# Reading an Antibody Interface on an Lrp/AsnC Domain

## The target and its site

The target is an Lrp/AsnC ligand binding domain-containing protein from Hyphomicrobiales; the sequence shown may be one domain of it. Domains of this family commonly sense small molecules in bacterial transcription regulators.

Target: MNCVFVQLRCKPGQAYKVADKIYEREIASELYSTSGDYDLLMKLYIPEGEDIGKFINDNILDIEGISRSLTTLTFKAF

The binder is an antibody Fv, a heavy and a light variable domain.

Starting design: VH: EVKLQESGGGLVQPGGSMKLSCVASGFTFDNYRMSWVRQSPEKGLEWVAEIHIGLIREATHYAESVKGKFIISRDDSKSRLYLQMNSLRAEDTGIYYCVLRIFLEFLMSYWGQGTSVTVSS VL: DIQLTQSPAFMAASPGEKVTITCSVSSSVNKYPFHWYQQKSETSPKPWIYGNKYLASGVPVRFSGSGSGTSYSLTISSMEAEDAATYYCQQRYKGTWTFGGGTKLEIK

The predicted pose of the binder on its target:
């Protein structure tokens, strides 16, 4: 499993709708509303052998209401 | 270790009411949505209801078969999930499971042992 | 609402046989997860295969899941006695959960 963080900026008024859609897809292990330039922060585990960029594009970024995203790959936890 | 334990089941007459409880431990209860699922020999596994976390917006979802007669609720301070069941009928008979679905490093779904509900005259 | 149709409802297999259990979904619901559960007598269901193809923790590698759209299957490459159980498919869709009717698998 590859641990990845994704921050999402949502169109005005869309953050709860986007969060609910993410929940329905059962892809996030943790999901938070946040302040600052982004509205949501998610943690997810991507199975080994998956193309991480394609996985995120196909399962998250097609959700209506997302205006911007930032993906942070991780390598090891301390 | 995640633990879920249901209680409150038993025998009840048609038209009666009953409240189920589920005690949760081993995780931060108020961060997760919780569900009830029931099982009977006639219908197999059947989802009943789900309740969202209280910090964003309280929202509940019900199966059509129980809408208007069952009420799911939670007490985050006590790490408890509840199911108030009203206007019970024979088809509500079954084993009721408290269910947590979380996605950690290995996909996990935690089920309690279940509590038995019998609706019979 | 979607409906899940599991087949067969009952089957028996000899040790070493390949077993395939199928689950048909009344309409395609891409992007929503599809799951399999194992249940043995007098115990609660256990997660078995999630996201169509990923094995839950502790599940033997002889199990696999496949399918897409309206047709999904659980396969055991070589039946073992401990695999005798009831298997349920499950689909989540728009805030609801739908289960298949179950397949009772016995060892010959």
């Amino acid at each position: 499993m590859n641990c990845v963080f994704v921050q999402l900026r949502c169109k005005p008024g869309q953050a709860y709708k986007v969060a609910d859609k993410i929940y329905e897809r059962e892809i996030a292990s943790e999901l938070y509303s946040t302040s600052g330039d982004y509205d949501l922060l998610m943690k997810l585990y991507i199975p080994e052998g998956e193309d991480i960029g394609k996985f995120i594009n196909d399962n998250i970024l097609d959700i209506e209401g997302i205006s911007r995203s930032l993906t942070t790959l991780t390598f090891k936890a301390f | 270790e995640v633990k879920l334990q249901e209680s409150g089941g038993g025998l009840v007459q048609p038209g009666g009411s009953m409240k189920l409880s589920c005690v949760a431990s081993g995780f931060t209860f108020d961060n997760y949505r919780m569900s009830w699922v029931r099982q009977s020999p006639e219908k197999g596994l059947e989802w009943v209801a789900e309740i969202h976390i209280g910090l964003i917006r309280e929202a509940t979802h019900y199966a059509e078969s129980v809408k208007g007669k069952f009420i799911i609720s939670r007490d985050d301070s006590k790490s408890r999930l509840y199911l108030q069941m009203n206007s019970l009928r024979a088809e509500d008979t079954g084993i009721y499971y408290c269910v947590l679905r979380i996605f950690l490093e290995f996909l996990m779904s935690y089920w309690g042992q279940g509590t038995s509900v019998t609706v019979s005259s | 609402d979607i409906q899940l149709t599991q087949s067969p409802a009952f089957m028996a297999a000899s040790p070493g046989e390949k077993v395939t259990i199928t689950c048909s979904v009344s309409s395609s619901v891409n992007k929503y997860p599809f799951h399999w559960y194992q249940q043995k007598s007098e115990t609660s269901p256990k997660p078995w295969i999630y996201g169509n193809k990923y094995l839950a923790s502790g599940v033997p590698v002889r199990f696999s899941g496949s399918g897409s759209g309206t047709s999904y299957s659980l396969t055991i490459s070589s039946m073992e006695a401990e695999d005798a159980a009831t298997y349920y498919c499950q689909q989540r869709y728009k805030g609801t959960w739908t289960f298949g009717g179950g397949t009772k698998l016995e060892i010959k």

Residues are counted sequentially along each chain as shown, not by an antibody scheme. The prefixes H: and L: mark the binder's heavy and light chains; a residue without a prefix belongs to the target. Every structure and every change in binding described here is computed from models, not measured.

The site joins a helix (Y16 to R25), a loop (E26 to A28) and strand residues S29, E30, Y32 and Y45, with M1, P47 and E50 at the edge. It is rich in acids (D20, E24, E26, E30, E50), with K21 and R25 among them. In the starting design, H:R33 forms a salt bridge with D20, H:R101 and L:R92 each form one with E26, and L:K31 reaches R25, D58 and D62. Each step below is compared with the current lead, the best design so far.

## The D20 corner

Step 1 combines H:R33->W, H:I56->F and L:Y54->K. It would seem that this trio leaves predicted affinity for the target much lower, so the lead stays as it was. In the lead, H:R33 pairs with D20 and packs against Y23, H:I56 grazes Y16, and L:Y54 packs on P47 and hydrogen bonds to E50. The model offers no trustworthy placement for the variant, so its new contacts are unknown. One likely factor is that tryptophan cannot supply the positive charge that faces D20.

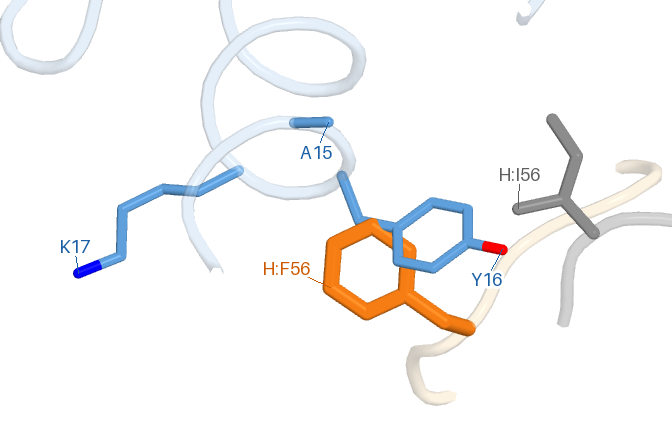
Old side chain in gray, new one in orange and target in blue: H:I56->F near A15, Y16 and K17, with the variant laid onto the earlier pose. Each close-up shows one of several predicted models, with close polar atoms joined by dashes; the discussion ignores those that don't recur across predictions.

Step 2 takes H:R33->T, H:F103->S and L:G95->V. For this set, binding to the target is predicted to be lower, and the lead is kept. H:F103 packs on E26 in the lead, and L:G95 hydrogen bonds to E24 through its own backbone. Again the modelled pose is too uncertain to read. Threonine, like tryptophan, lacks a charge for D20, and serine offers far less surface than phenylalanine; either may contribute.

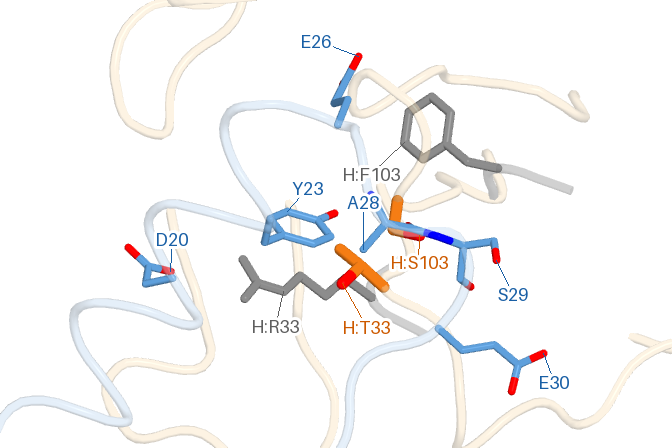
H:F103->S and H:R33->T near D20, Y23, E26, A28, S29 and E30, with the variant laid onto the earlier pose.

Step 3 makes H:H52->D, H:I53->T and H:L104->I. With these mutations, this binder is predicted to grip the target about the same, and the lead does not change. H:D52 now sits near D20 with the same negative charge, where H:H52 only brushed it. Position H:53 has no steady contact before or after, and H:I104 touches S29 and Y45 as lightly as leucine did. L:P33 also gains packing on E24. The small effect probably reflects how little these three side chains contribute.

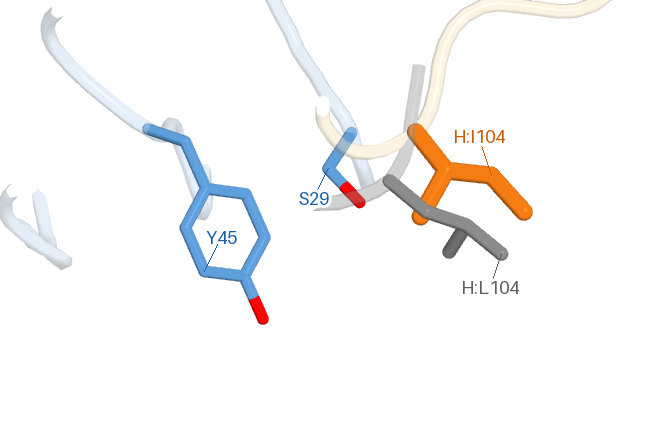
H:L104->I beside S29 and Y45.

## The light chain over E24, R25 and E26

Step 4 joins H:E50->R, L:Y32->F and L:R92->Y. It would seem that the combination leaves expected affinity much lower, and the lead carries on unchanged. H:E50 has no steady contact in the lead, while L:Y32 packs on E24 and L:R92 both packs on E26 and forms a salt bridge with it. No reliable pose exists for the variant. Tyrosine at L:92 cannot keep that salt bridge, which may explain part of the loss.

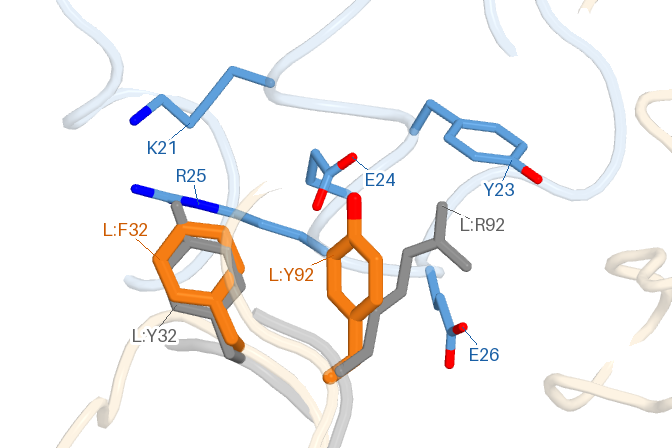
L:R92->Y and L:Y32->F near K21, Y23, E24, R25 and E26, with the variant laid onto the earlier pose.

Step 5 pairs H:R33->P with L:P33->V. For this pair, predicted binding to the target is much lower; neither mutation is kept. L:P33 packs on R25 and E26 in the lead, and H:R33 holds D20 and Y23. The new arrangement cannot be modelled with confidence. Proline at H:33 also removes the charge opposite D20, a plausible contributor, though the two changes cannot be separated.

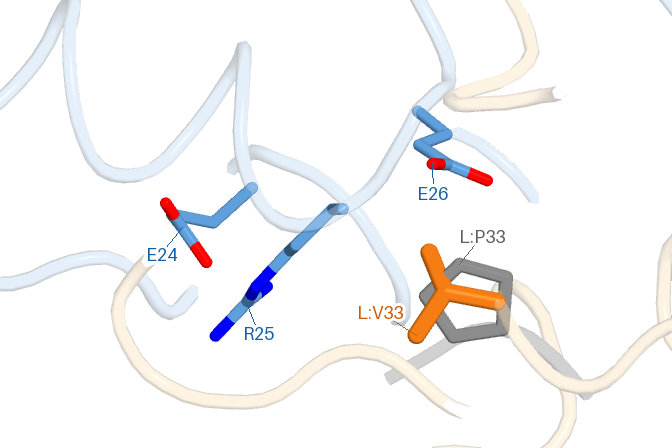
L:P33->V near E24, R25 and E26, with the variant laid onto the earlier pose.

## Y16, E26 and the heavy-chain loops

Step 6 brings H:L55->F, H:R101->K and L:G95->H. With them, this binder is predicted to grip the target better, and all three mutations enter the new lead. H:L55 has no steady contact, but H:F55 packs on Y16. H:K101 keeps both the packing and the salt bridge with E26. L:H95 packs on E24, replacing the backbone hydrogen bond from glycine. Elsewhere, H:F103 gains a backbone hydrogen bond to S29, and L:Y32 one to E24. The added contact between aromatic rings at Y16 may help, but the three mutations arrive together.

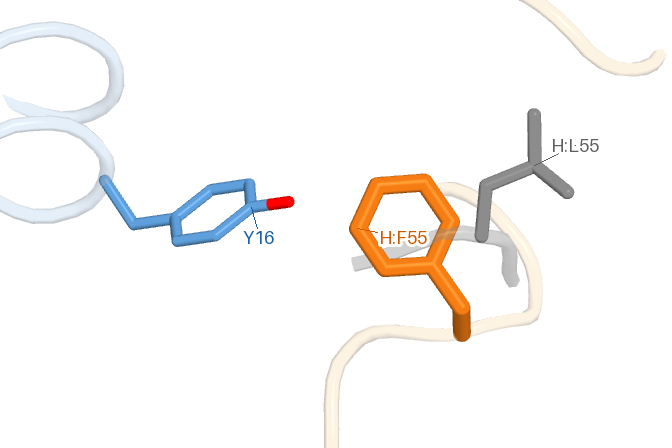
H:L55->F beside Y16, with the old binder laid onto the new pose.

Step 7 applies H:E105->D, H:F106->I and L:P33->Y. It would seem that the three together leave modelled affinity much lower, and the lead stands. In it, H:E105 packs on Y45, H:F106 on M1 and P47, and L:P33 on R25 and E26. What replaces these contacts is unclear, because the variant's pose is unreliable. Isoleucine gives up the aromatic ring that meets M1 and P47, one possible cause among several.

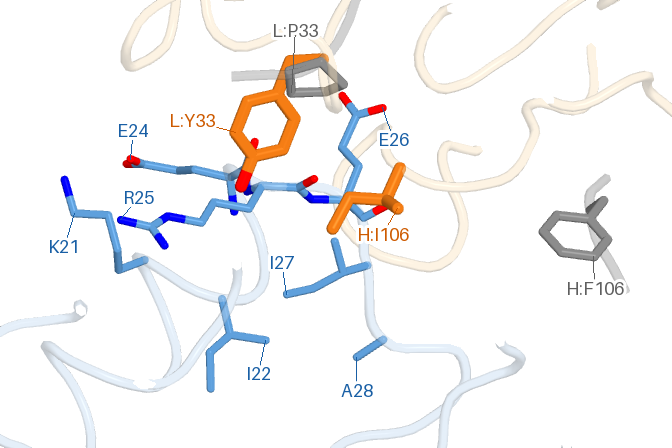
L:P33->Y and H:F106->I near K21, I22, E24, R25, E26, I27 and A28, with the variant laid onto the earlier pose.

Step 8 tests H:K101->D, H:F103->L and L:Y54->S. For this trio, binding to the target is predicted to be much lower, and the lead is retained. The lead's H:K101 pairs with E26; H:F103 packs on E26 and A28 and hydrogen bonds to S29 through its backbone; L:Y54 packs on P47 and hydrogen bonds to E50. The variant's own contacts cannot be trusted. Aspartate would put a negative charge where a positive one met E26, a likely penalty.

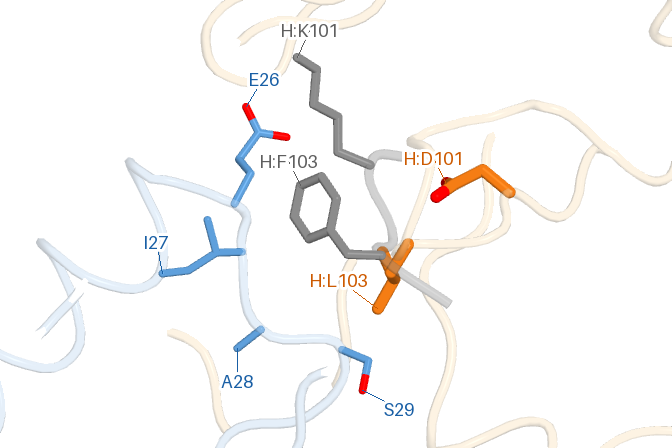
H:F103->L and H:K101->D near E26, I27, A28 and S29.

## CDR-L1 and its charged neighbors

Step 9 changes H:R33->D and L:K31->E. With this pair, the binder is predicted to grip the target much worse, so the lead keeps both original residues. H:R33 forms the salt bridge with D20, while L:K31 packs on R25, hydrogen bonds to the backbone of D58 and forms a salt bridge with D62. The model does not settle on a dependable pose. An acid at H:33 would face D20 with like charge, which probably hurts; the part played by L:E31 cannot be isolated.

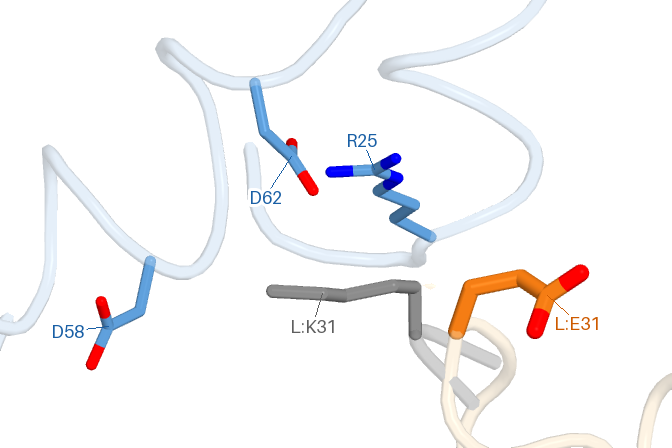
L:K31->E near R25, D58 and D62, with the variant laid onto the earlier pose.

Step 10 introduces H:F103->L, L:Y32->D and L:R92->K. It would seem that this set leaves predicted affinity lower, and none of it is carried forward. L:D32 loses both the hydrogen bond to E24 and the packing on it. H:L103 makes only light contact with E26, I27, A28, S29 and Y45. L:K92 keeps its salt bridge and packing with E26 but no longer packs on E24. L:K31 stops packing on R25 and sits near its like charge, while L:K94 gains packing on E24. An acid at L:32 suits the neighborhood of E24 poorly, which may be part of the cause.

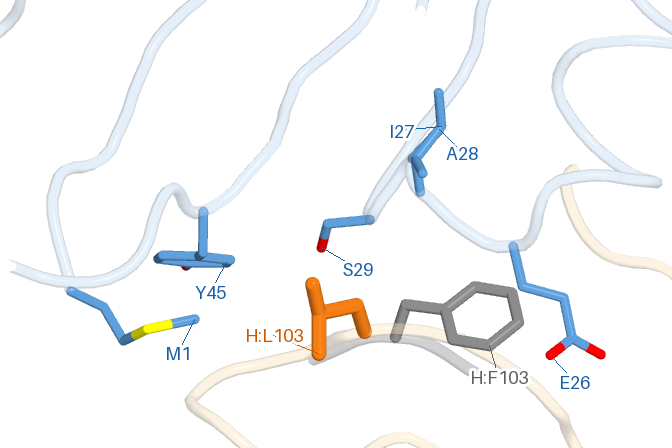
H:F103->L near M1, E26, I27, A28, S29 and Y45.

## From Y16 across to Y32 and Y45

Step 11 adds H:N31->M, H:H52->N and H:L107->Y. For these mutations, predicted binding to the target is higher, and the three join the lead. H:N31 has no steady contact, whereas H:M31 packs on Y32. H:N52 grazes D20 just as histidine did, and H:Y107 lightly touches E26 where leucine touched nothing steadily. The nonpolar methionine against an aromatic ring is the clearest gain, though its share of the effect is not isolated.

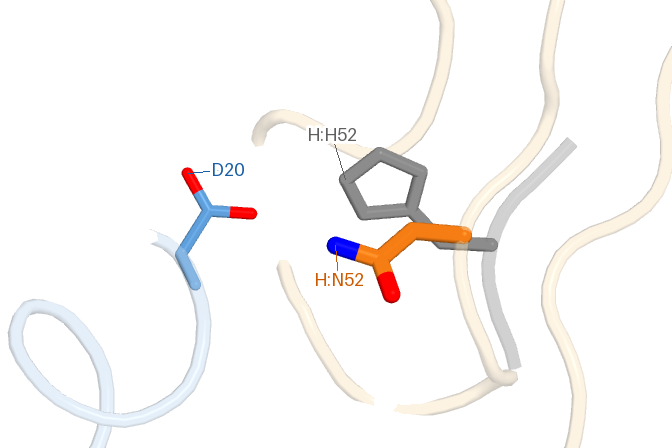
H:H52->N beside D20.

Step 12 sets H:I56->L, H:L104->D and L:K31->E. With this trio, the binder is predicted to grip the target better, and it becomes part of the new lead. H:L56 packs on Y16, and H:D104 packs on Y45, which leucine only grazed. L:E31 gives up the contacts with D58 and D62, keeps packing on R25, and forms salt bridges with K21 and R25. L:R92 also gains packing on Y23, while H:F103 loses its backbone hydrogen bond to S29. Opposite charges now meet at L:31, a reasonable partial explanation.

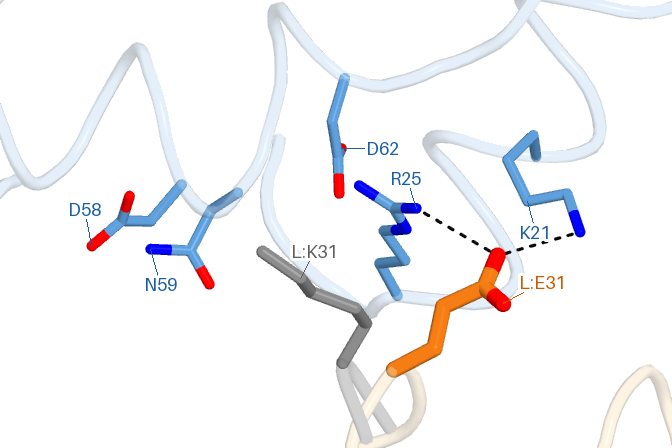
L:K31->E near K21, R25, D58, N59 and D62.

## Polar contacts around E24

Step 13 makes H:I53->V, L:Y32->N and L:H95->G. It would seem that these mutations leave expected affinity lower, and the lead is unaltered. L:Y32 hydrogen bonds to K21 and E24 and packs on E24; L:N32 only skims E24 and R25. L:H95 hydrogen bonds to D20 and E24 and packs on E24; glycine keeps just a backbone hydrogen bond to E24. L:E31 loses both salt bridges, and L:R92 its hydrogen bond to the backbone of E24. H:53 lacks steady contact either way, and H:M31 gains packing on E30. The smaller light-chain residues probably leave too little to hold E24.

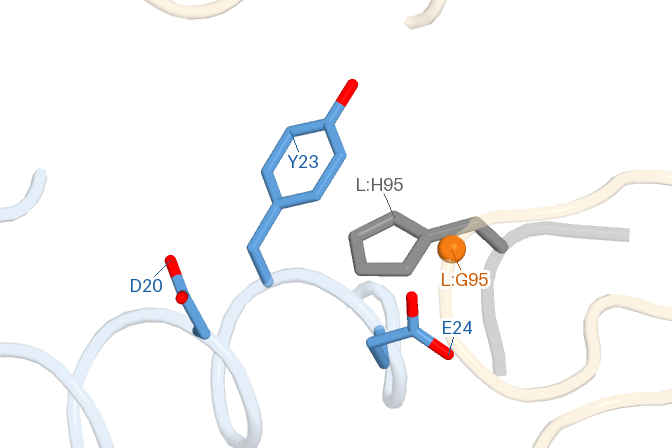
L:H95->G near D20, Y23 and E24.

## CDR-H3 and H:Y32 along E26 to S29

Step 14 pairs H:I53->V with H:F103->P. For this pair, binding to the target is predicted to be higher, and both mutations are kept. H:F103 packs on E26 and A28; H:P103 packs on E26, I27, A28 and S29. H:Y32 gains a hydrogen bond to the backbone of S29. In exchange, H:D104 loses its packing on Y45, H:Y107 a hydrogen bond to E26, and L:Y32 its hydrogen bond to E24. H:V53 still has no steady contact, so the broader packing of proline is the likelier source of the gain.

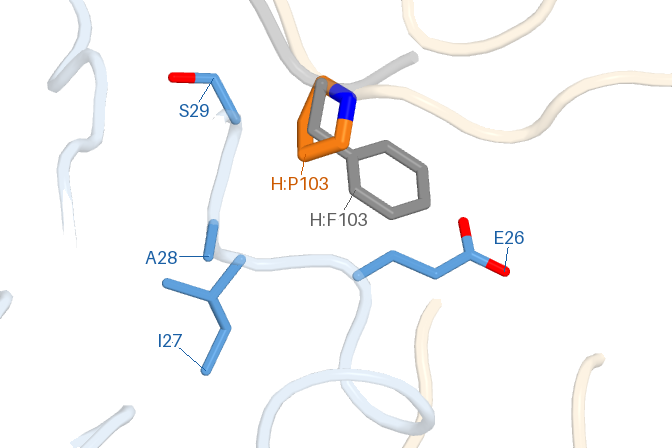
H:F103->P near E26, I27, A28 and S29.

Step 15 combines H:Y32->L and L:Y32->N. With both, this binder is predicted to grip the target much worse, and the lead holds. H:L32 loses the hydrogen bond to the backbone of S29 and has no steady contact. L:N32 again only skims E24 and R25, losing the hydrogen bond to K21 and the packing on E24. H:E50 and L:R92 stop packing on Y23, and L:E31 loses its salt bridge with R25; L:H95 gains a backbone hydrogen bond to E24. Losing two tyrosines, each with a polar contact, may account for much of this.

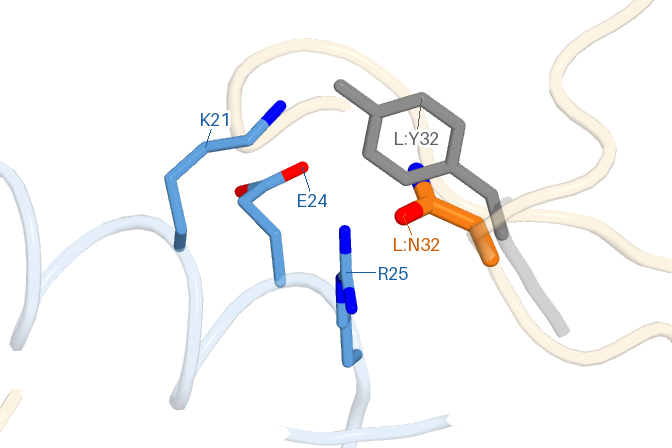
L:Y32->N near K21, E24 and R25.

Step 16 tries H:Y32->R with H:D104->Y. It would seem that the pair leaves modelled affinity lower, and the lead persists. H:R32 preserves the hydrogen bond to the backbone of S29. H:D104 lightly touches M1, S29 and Y45, while H:Y104 lightly touches S29 alone. These modest differences do not fully explain the loss.

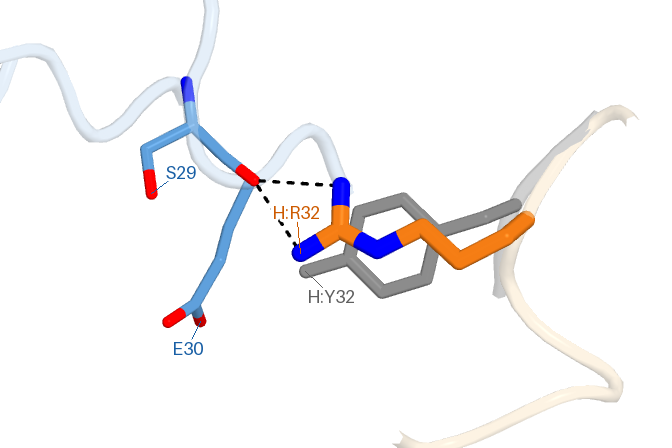
H:Y32->R near S29 and E30.

## Y23 and the P47 edge

Step 17 takes H:R33->S, H:E50->R and L:H35->I. For this set, predicted binding to the target is much lower, and the lead survives intact. H:R33 pairs with D20 and packs on D20 and Y23, H:E50 packs on and hydrogen bonds to Y23, and L:H35 hydrogen bonds to E26. The variant's pose is not reliable enough to describe. Serine cannot form the salt bridge with D20, and isoleucine's side chain cannot hydrogen bond to E26; both losses may matter.

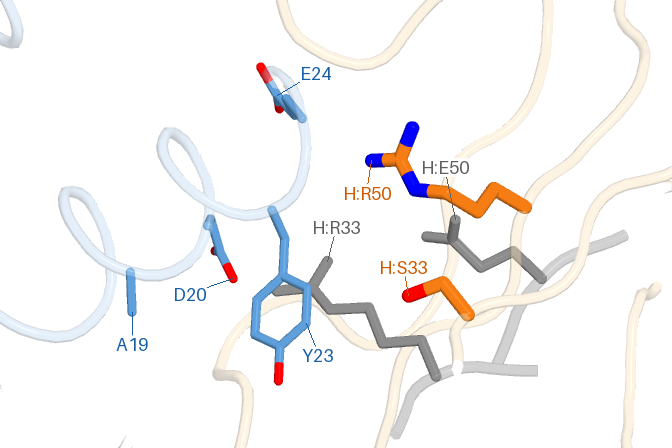
H:R33->S and H:E50->R near A19, D20, Y23 and E24.

Step 18 makes L:E31->D and L:Y54->F. With these two, the binder is predicted to grip the target about the same, so the lead is not replaced. L:D31 keeps the salt bridges with K21 and R25 and adds a backbone hydrogen bond to R25, but sits near the like charge of D62. L:F54 keeps packing on P47 and E50, adds the target's F55, and loses the hydrogen bond to E50. Gains and losses may roughly cancel.

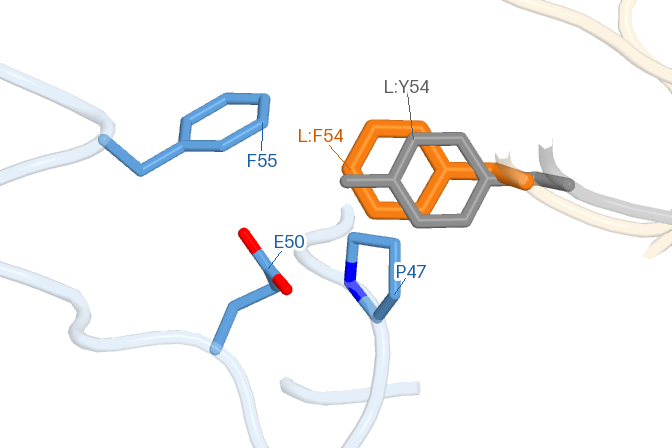
L:Y54->F near P47, E50 and F55.

## The finished complex

The overall best design is the lead set at step 14, predicted to bind far better than the starting design.

Final design: VH: EVKLQESGGGLVQPGGSMKLSCVASGFTFDMYRMSWVRQSPEKGLEWVAEINVGFLREATHYAESVKGKFIISRDDSKSRLYLQMNSLRAEDTGIYYCVLKIPDEFYMSYWGQGTSVTVSS VL: DIQLTQSPAFMAASPGEKVTITCSVSSSVNEYPFHWYQQKSETSPKPWIYGNKYLASGVPVRFSGSGSGTSYSLTISSMEAEDAATYYCQQRYKHTWTFGGGTKLEIK

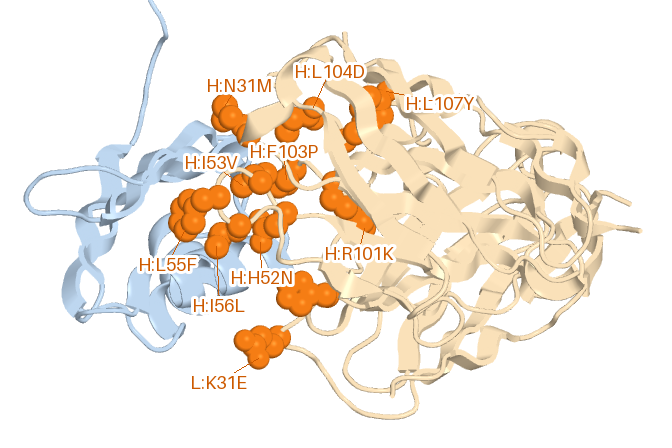
The whole final complex, target pale blue and binder pale orange, with side chains that differ from the start as orange spheres.

## What this target wants from a binder

The predictions favor matching the site's charges. Arginine at H:33 suits D20 and Y23: tryptophan, threonine, proline, aspartate and serine all appear in weaker sets, though never alone. Arginine or lysine at H:101 can pair with E26, and an acid there is best avoided. L:R92 also serves E26; lysine keeps that salt bridge, but both replacements tried come in weaker sets. At L:31, glutamate or aspartate can pair with K21 and R25, although glutamate also appears in one much weaker set, beside an acid at H:33.

Around E24, the predictions favor tyrosine at L:32 over phenylalanine, aspartate or asparagine, and histidine at L:95 over glycine or valine, with the caveat that other mutations always came along. Keeping L:P33, L:H35 and H:E50 also looks prudent.

Nonpolar contacts complete the interface: phenylalanine at H:55 and leucine at H:56 for Y16, methionine at H:31 for Y32, and proline at H:103 along E26 to S29, where serine and leucine fare worse in company. H:Y32 appears worth keeping for S29, as do H:E105 and H:F106 near M1, Y45 and P47. At L:54, an aromatic residue that packs on P47 is favored over lysine or serine. H:53 seems tolerant, since it makes no steady contact. Because mutations were grouped, these remain preferences to test, not settled rules.